Scientist: The target is YxiS, from Bacillales, with this sequence: MEFKNIDEQIIQKYKEDETLMIRLFVQWCANHELDPQMLYKKAYPEQIENAALKEVIDSDDGFEELFIDNETMLDVLQLFGNEDLAFIVADEIEKLPKGQ

The starting nanobody is: QLQLQESGPGLVKPSETLSLTCTVSGGFISGIFSYSGWIRQPPGKGLEWIGHILNGGSTRYNPSLENRVTISVDTSKNQFSLKLSSVTAADTAVYYCARRELGISGGHLTSTAYRGQGTLVTVSS

The predicted pose of the binder on its target:
């Protein structure tokens, strides 16, 4: 069981990383009063709704007091290879008031 | 204070595998969102991203190198490594290990970049 526990921990860490990326994206959208489902669809117009995104939006997660710097949001998206979403986020950042 | 130190042979023969290790001290290879990765600078040229590995094990590599590159982590030794196979003289460069960590300060999520001092690897017979 202990070697399977180690494998389960690695698998759980992968899931936690993806979920955390999505939670940060949703919180960044909330910081700027943007709709995360609309931006996600804009980045991936041919995809079916992301189940992890829907779960995060439907849940009452505890990130609501956290401000996510624009550069940090872009760094996270790029690290996960979400380049199309990063482009949409960068476009939205350009529209924000200076002094973000 | 987190510090990074590269180690490995400074001379590699053509067609062999370049192997480098980065040792992390003053902290652990763990965190919510972080990456550990490698960049290089060939003589007289700009920086080139090689690739990175996230804490969960997902890797992303520079497409021009991806079929020759492996990046891995050994959390028990607090190290991550680079293997670049089938090297040629074009792979001569200063190699840097790098790490980026997310942190919360004053209600803000920010990232901090860390970089080693670099190690020259020469590919030559």
């Amino acid at each position: 069981m202990e070697f399977k526990n180690i494998d389960e921990q690695i698998i759980q860490k992968y899931k936690e990383d993806e979920t955390l990326m999505i939670r940060l994206f949703v919180q960044w959208c909330a910081n700027h009063e943007l709709d995360p489902q609309m931006l996600y669809k804009k980045a991936y117009p041919e995809q079916i709704e992301n189940a992890a995104l829907k779960e995060v939006i439907d849940s009452d997660d505890g990130f609501e007091e956290l401000f996510i710097d624009n550069e940090t949001m872009l760094d996270v998206l790029q690290l996960f290879g979400n380049e199309d979403l990063a482009f949409i986020v960068a476009d939205e950042i350009e529209k924000l008031p200076k002094g973000q | 204070q987190l510090q990074l130190q590269e180690s490995g042979p400074g001379l590699v023969k053509p067609s062999e595998t370049l192997s480098l290790t980065c040792t992390v001290s003053g902290g652990f290879i763990s965190g919510i969102f972080s990456y550990s990765g490698w960049i290089r600078q060939p003589p007289g040229k700009g920086l080139e991203w090689i690739g990175h590995i996230l804490n969960g094990g997902s890797t992303r590599y520079n497409p021009s190198l991806e079929n020759r590159v492996t990046i891995s982590v050994d959390t028990s030794k607090n190290q991550f490594s680079l293997k670049l196979s089938s090297v040629t003289a074009a792979d001569t460069a200063v190699y840097y290990c790098a790490r980026r960590e997310l942190g919360i300060s004053g209600g803000h999520l920010t990232s901090t970049a860390y970089r080693g001092q670099g190690t020259l690897v020469t590919v030559s017979s």

Colleague: Every structure and binding outcome here comes from prediction, and none has been measured.

Scientist: Numbering each chain sequentially, the first variant changes the binder's Y to V at position 35, in CDR1. What happens?

Colleague: Computed binding goes up, and this becomes the running best. Both side chains rest against target L79. Binder R100 trades its salt bridge with target D75 for contact with L79, and hydrogen bonds to target D69 and T72 disappear. The gain despite those losses suggests that L79 suits a wholly nonpolar neighbor.

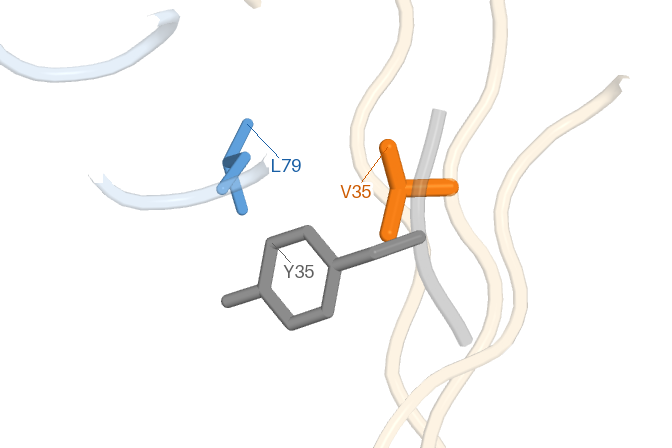
Y to V at position 35 beside target L79, with the old side chain gray, the new one orange and target residues blue. Throughout, dashed lines are the polar contacts of just the one model drawn; the text counts only contacts that most of the models share.

Scientist: What about S to D at position 111, in CDR3?

Colleague: It is predicted to bind worse, so serine stays. The serine only grazes target T72, and the variant cannot be placed reliably. Target D75 is nearby, so repulsion between two negative charges is a plausible cause.

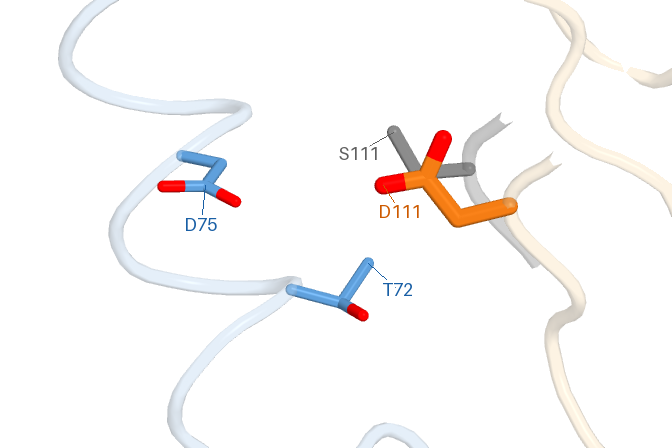
S to D at position 111, with target T72 and D75.

Scientist: And H to I at position 52, in CDR2?

Colleague: That underperforms in silico and is dropped. Histidine both touches target L79 and hydrogen-bonds to its backbone. Isoleucine keeps the touch, but its side chain cannot make that bond, which may explain the decline. The binder also shifts, losing contacts from its F33 to target F80 and its R60 to target G81.

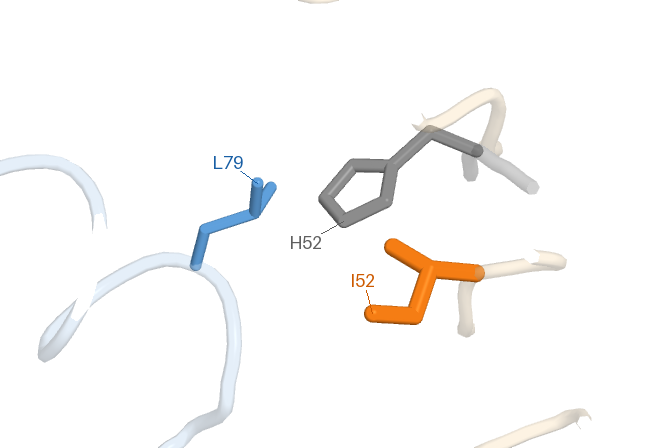
H to I at position 52, with target L79.

Scientist: Suppose CDR2 takes L to N at position 54 and R to N at position 60?

Colleague: Computed binding is about the same, and the running best stands. L54 lies against target F80, while R60 meets target G81 and pairs with E83. Neither asparagine holds a steady contact. The binder settles differently, bringing its F33 and L102 onto target L79 and restoring its R100 salt bridge, which perhaps compensates.

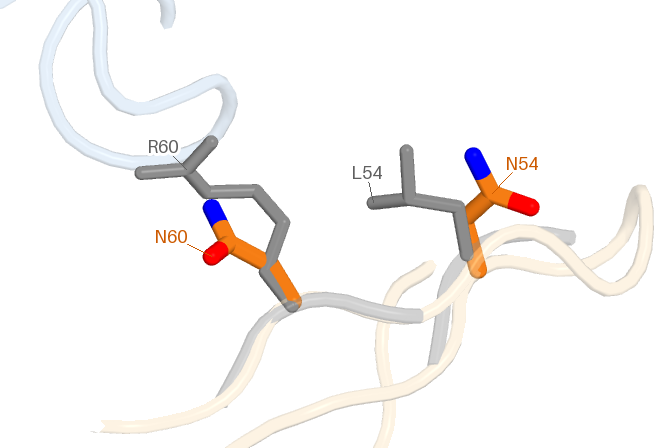
L to N at position 54 and R to N at position 60, with the old binder laid onto the new pose.

Scientist: How about F to P at position 33, in CDR1, with L to H at position 54?

Colleague: The pair is computed to be strongly unfavorable and is left behind. F33 normally lies against target D17, L20 and F80, with binder L54 also on F80. The variant has no dependable pose. Proline removes an aromatic ring and constrains the backbone, while histidine adds polarity beside a hydrophobic surface. Either could be responsible.

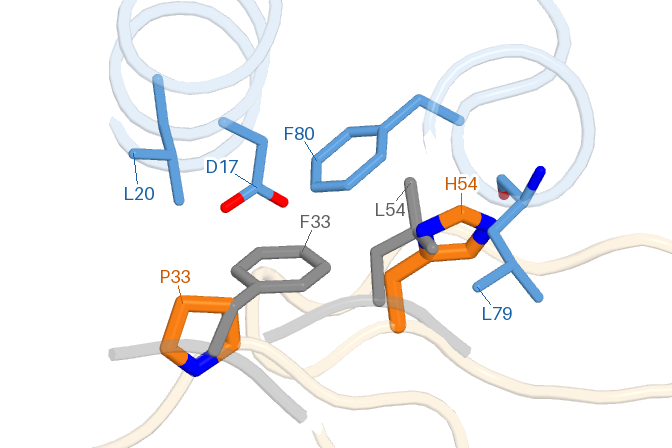
F to P at position 33 and L to H at position 54, with target D17, L20, L79 and F80.

Scientist: What does L to H at position 109, in CDR3, do?

Colleague: Computed binding falls sharply, so leucine remains. It nestles among target L24, I68 and T72, and its backbone hydrogen-bonds to that of target F67. With histidine, no convincing complex emerges. A flat, polar ring probably fits this largely hydrophobic spot poorly.

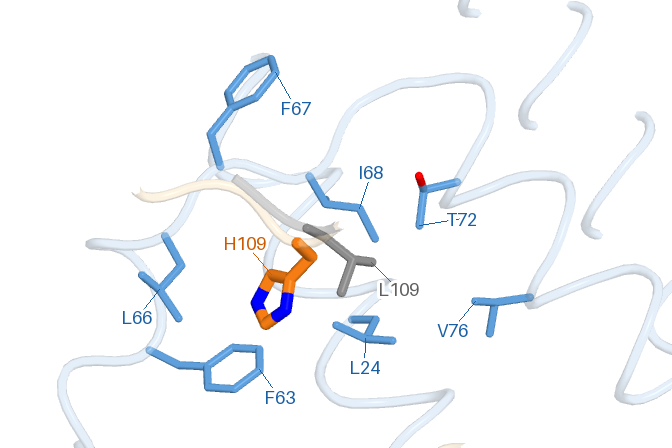
L to H at position 109, with target residues including L24, F67, I68 and T72.

Scientist: And R to Y at position 100, also in CDR3?

Colleague: It is predicted to bind far worse, and arginine is kept. Arginine leans on target L79 here and reaches target D75 in some other variants. Tyrosine lacks both its flexibility and its positive charge, which may matter, though the variant's placement is too uncertain to tell.

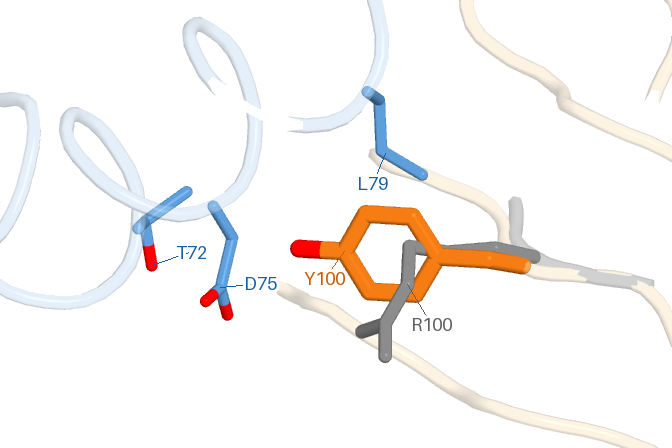
R to Y at position 100, laid onto the earlier design's pose, with target T72, D75 and L79.

Scientist: What comes of I to L at position 32, in CDR1?

Colleague: This variant outperforms the running best in silico and replaces it, carrying V35 along. Isoleucine only brushes target L20, whereas leucine settles against both Y14 and L20, although binder R100 leaves target L79. Moving the branch farther from the backbone may help the side chain reach this hydrophobic patch.

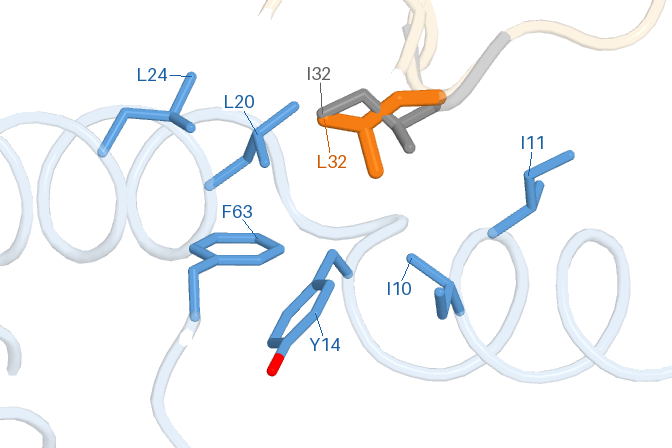
I to L at position 32, with the old binder laid onto the new pose and target residues including Y14 and L20.

Scientist: Next, S to P at position 58, in CDR2, with H to S at position 108, in CDR3?

Colleague: Computed binding goes down steeply, and neither is adopted. S58 has no lasting target contact, while H108 rests on target F67. The variant yields no trustworthy pose. Serine may be too small to cover F67, or proline may distort CDR2, but the pair cannot separate these explanations.

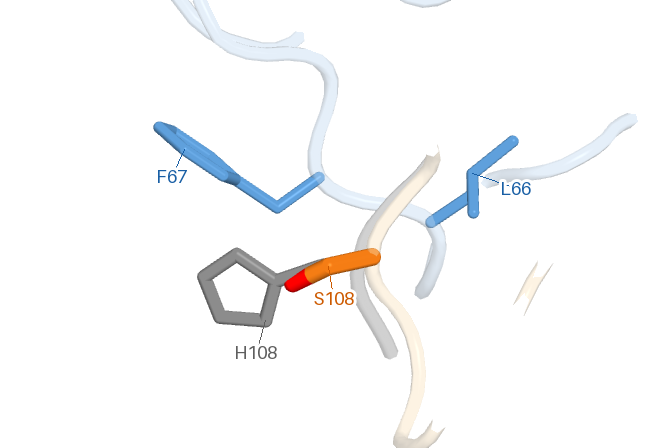
H to S at position 108, with target L66 and F67.

Scientist: What about L to N at position 32?

Colleague: That is computed to be unfavorable, so L32 stays. Asparagine gives up target Y14 and L20 and finds no steady partner. Hydrogen bonds appear elsewhere, from binder R60 to the target Q78 backbone and binder H108 to target D69, but apparently do not repay the lost hydrophobic contact.

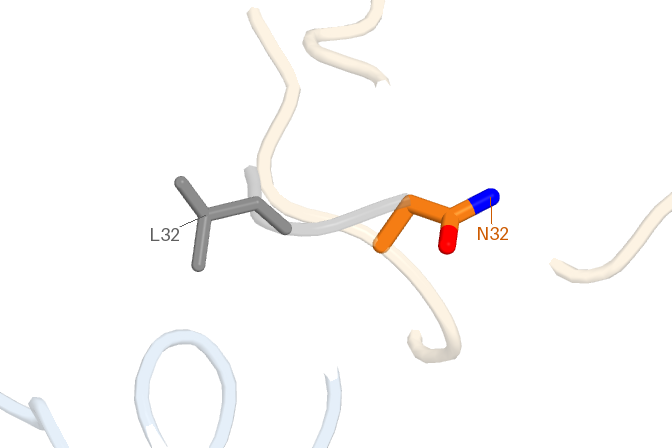
L to N at position 32, with the old binder laid onto the new pose.

Scientist: Suppose CDR1 takes F to Y at position 33 and V to F at position 35?

Colleague: The variant is predicted to bind better, and both substitutions join the running best. Y33 keeps the contacts with target L20 and F80. F35 spans target L79 and F80, where valine reaches only L79, and binder R100 returns to L79. Broader nonpolar coverage is a reasonable explanation, though neither substitution can take the credit alone.

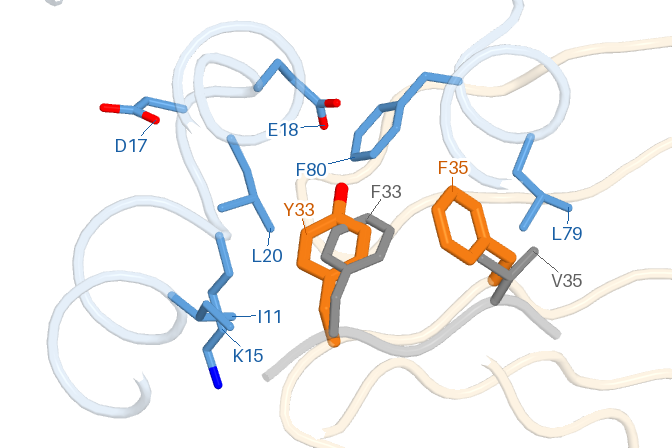
F to Y at position 33 and V to F at position 35, with target residues including L20, L79 and F80.

Scientist: How does L to D at position 109 fare?

Colleague: It underperforms badly in silico and is discarded. No reliable pose replaces the one with leucine against target L24, I68 and T72. Burying a charge there would mean stripping away its water with little in return, a likely reason for the loss.

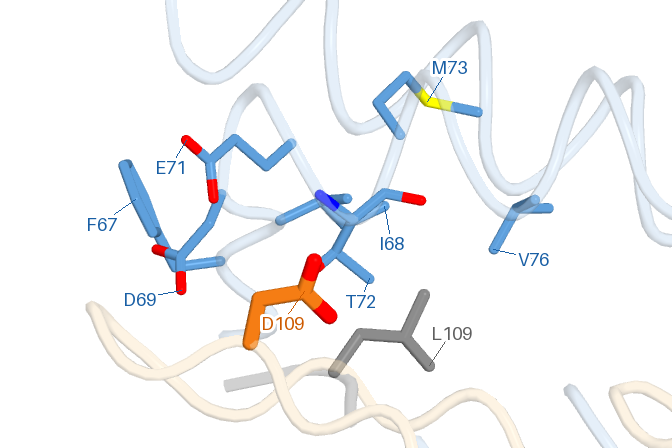
L to D at position 109, laid onto the earlier design's pose, with target residues including F67, I68 and T72.

Scientist: And N to D at position 55, in CDR2?

Colleague: Computed binding is essentially unchanged, so asparagine stays. It skims target K15, while aspartate skims target D17. The position seems too peripheral for the added charge to matter much.

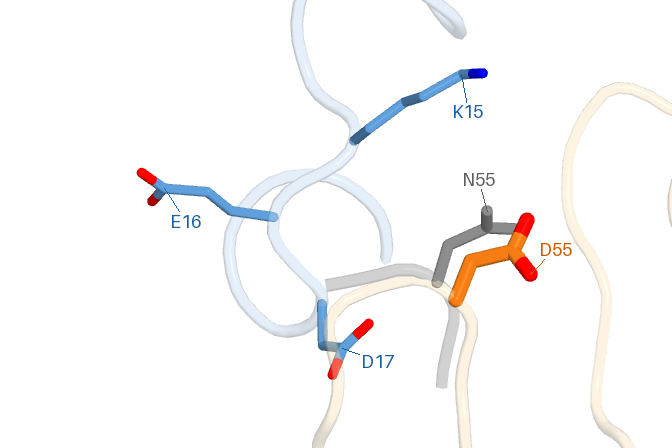
N to D at position 55, with target K15, E16 and D17.

Scientist: What about N to Y at position 55 with S to Y at position 58?

Colleague: Together they are predicted to bind worse and are not kept. Y55 loses the faint touch on target K15. Y58, unlike serine, engages target D17 and F80 and hydrogen-bonds to the F80 backbone. But the binder shifts, and its Y33 loses F80 even as CDR3 gains contacts. The new interactions may displace a more useful arrangement.

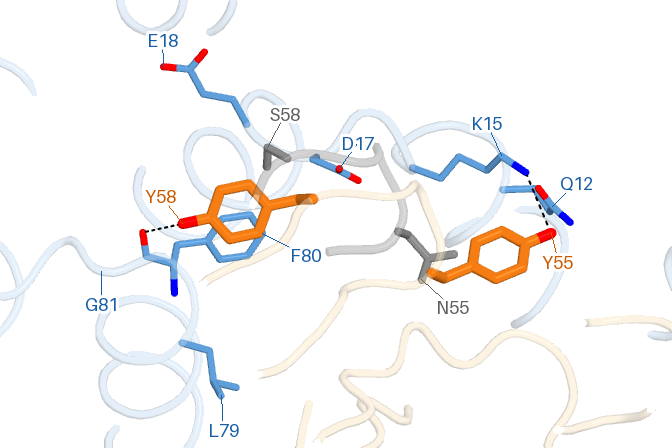
N to Y at position 55 and S to Y at position 58, with target residues including K15, D17 and F80.

Scientist: What happens with L to S at position 102, in CDR3?

Colleague: Computed binding drops a long way, so leucine is retained. It only lightly touches target L24 and V76, and serine has no stable contact, which hardly explains so large an effect. However, binder Y33 moves from target L20 and F80 to L24 and V76, and binder L109 loses L24. L102 may hold these side chains in place.

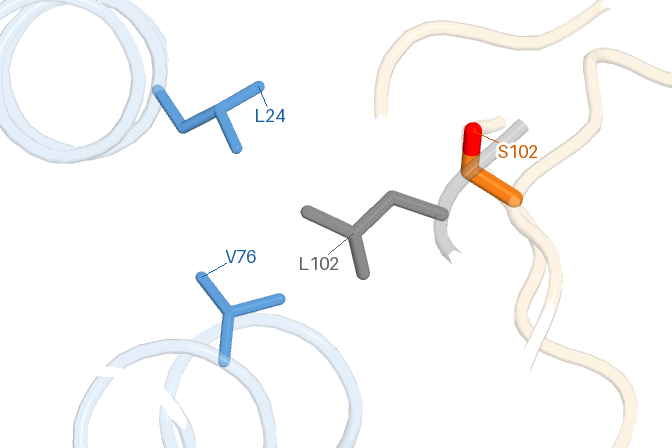
L to S at position 102, with target L24 and V76.

Scientist: And F to H at position 35?

Colleague: That is computed to be highly unfavorable, and F35 stays. Histidine keeps target L79 but loses F80, and binder R100 also comes off L79. A smaller, more polar ring seems a poor match for this hydrophobic pair.

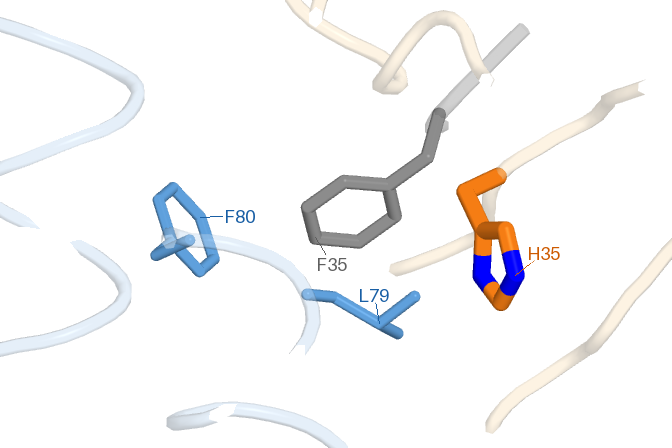
F to H at position 35, with target L79 and F80.

Scientist: How about L to G at position 109?

Colleague: It is predicted to bind much worse, leaving the running best unchanged. Glycine could in principle keep the backbone bond to target F67, but offers no side chain to target L24, I68 and T72, and its pose is unresolved. Together with histidine and aspartate, this suggests that the site needs nonpolar bulk.

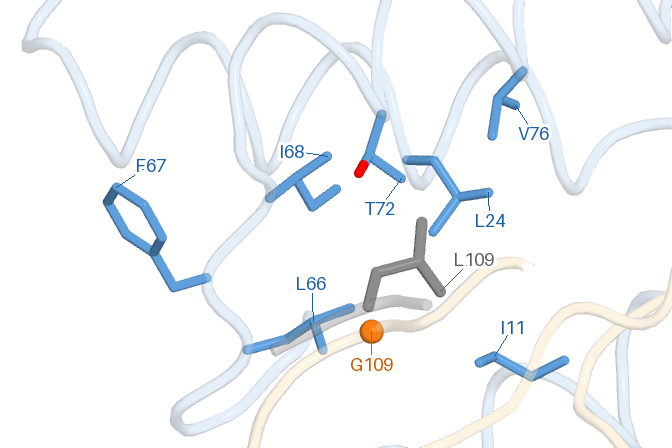
L to G at position 109, laid onto the earlier design's pose, with target residues including L24, I68 and T72.

Scientist: What of L to I at position 32 with F to Y at position 35?

Colleague: The pair underperforms by a wide margin in silico and is set aside. In the running best, L32 now only brushes target Q12, whereas isoleucine meets target E8 and I11. Y35 keeps target L79 but loses F80, and binder R60 and R100 lose target G81 and L79, respectively. An unwelcome hydroxyl would fit the other results at position 35, but isoleucine may contribute too.

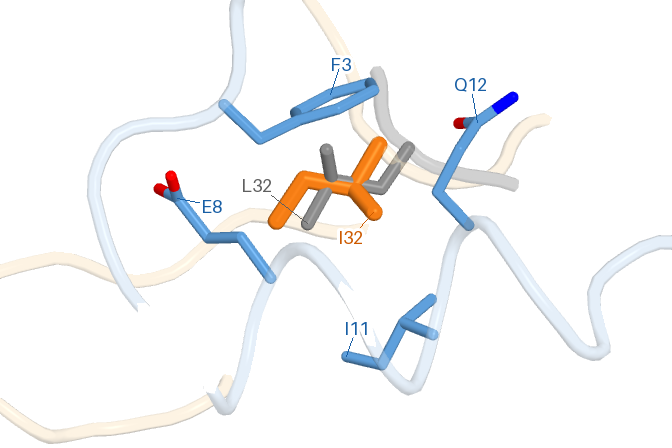
L to I at position 32, with target F3, E8, I11 and Q12.

Scientist: Which design comes out on top?

Colleague: The one with L32, Y33 and F35. It is predicted to bind far better than the start, with moderate confidence in the modelled interface. Its sequence is: QLQLQESGPGLVKPSETLSLTCTVSGGFISGLYSFSGWIRQPPGKGLEWIGHILNGGSTRYNPSLENRVTISVDTSKNQFSLKLSSVTAADTAVYYCARRELGISGGHLTSTAYRGQGTLVTVSS

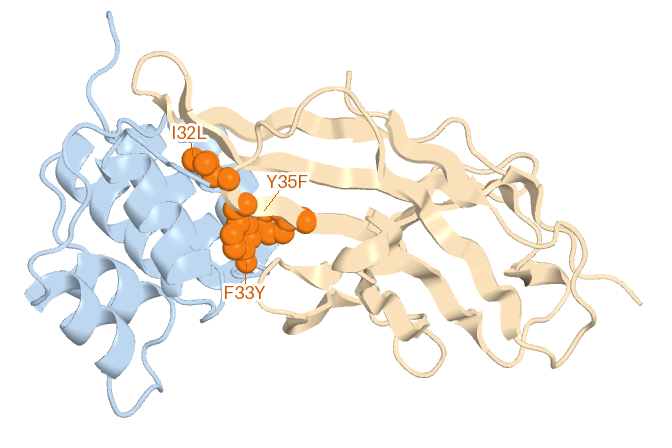
The whole final complex, with the target pale blue, the binder pale orange and side chains that differ from the start as orange spheres.

Scientist: So what does this target want from a binder?

Colleague: The predictions favor covering its hydrophobic surface. In CDR1, that means an aromatic residue at 33 against target L20 and F80, and a nonpolar one at 35, where phenylalanine spans target L79 and F80. Leucine is preferred at 32, though its contacts vary. In CDR3, they favor leucine at 109 against target L24, I68 and T72, and leucine at 102, perhaps as support.

Around this core, the favored design has H52 bonding to the target L79 backbone, R100 and S111 engaging target D75, H108 meeting target F67 and D69, and the CDR3 backbone pairing with that of F67. Binder positions 54 and 60 tolerate asparagine together, and 55 tolerates aspartate. The predictions argue against polar replacements at 32, 35, 102 and 109, glycine at 109, isoleucine at 52, tyrosine at 100 and aspartate at 111.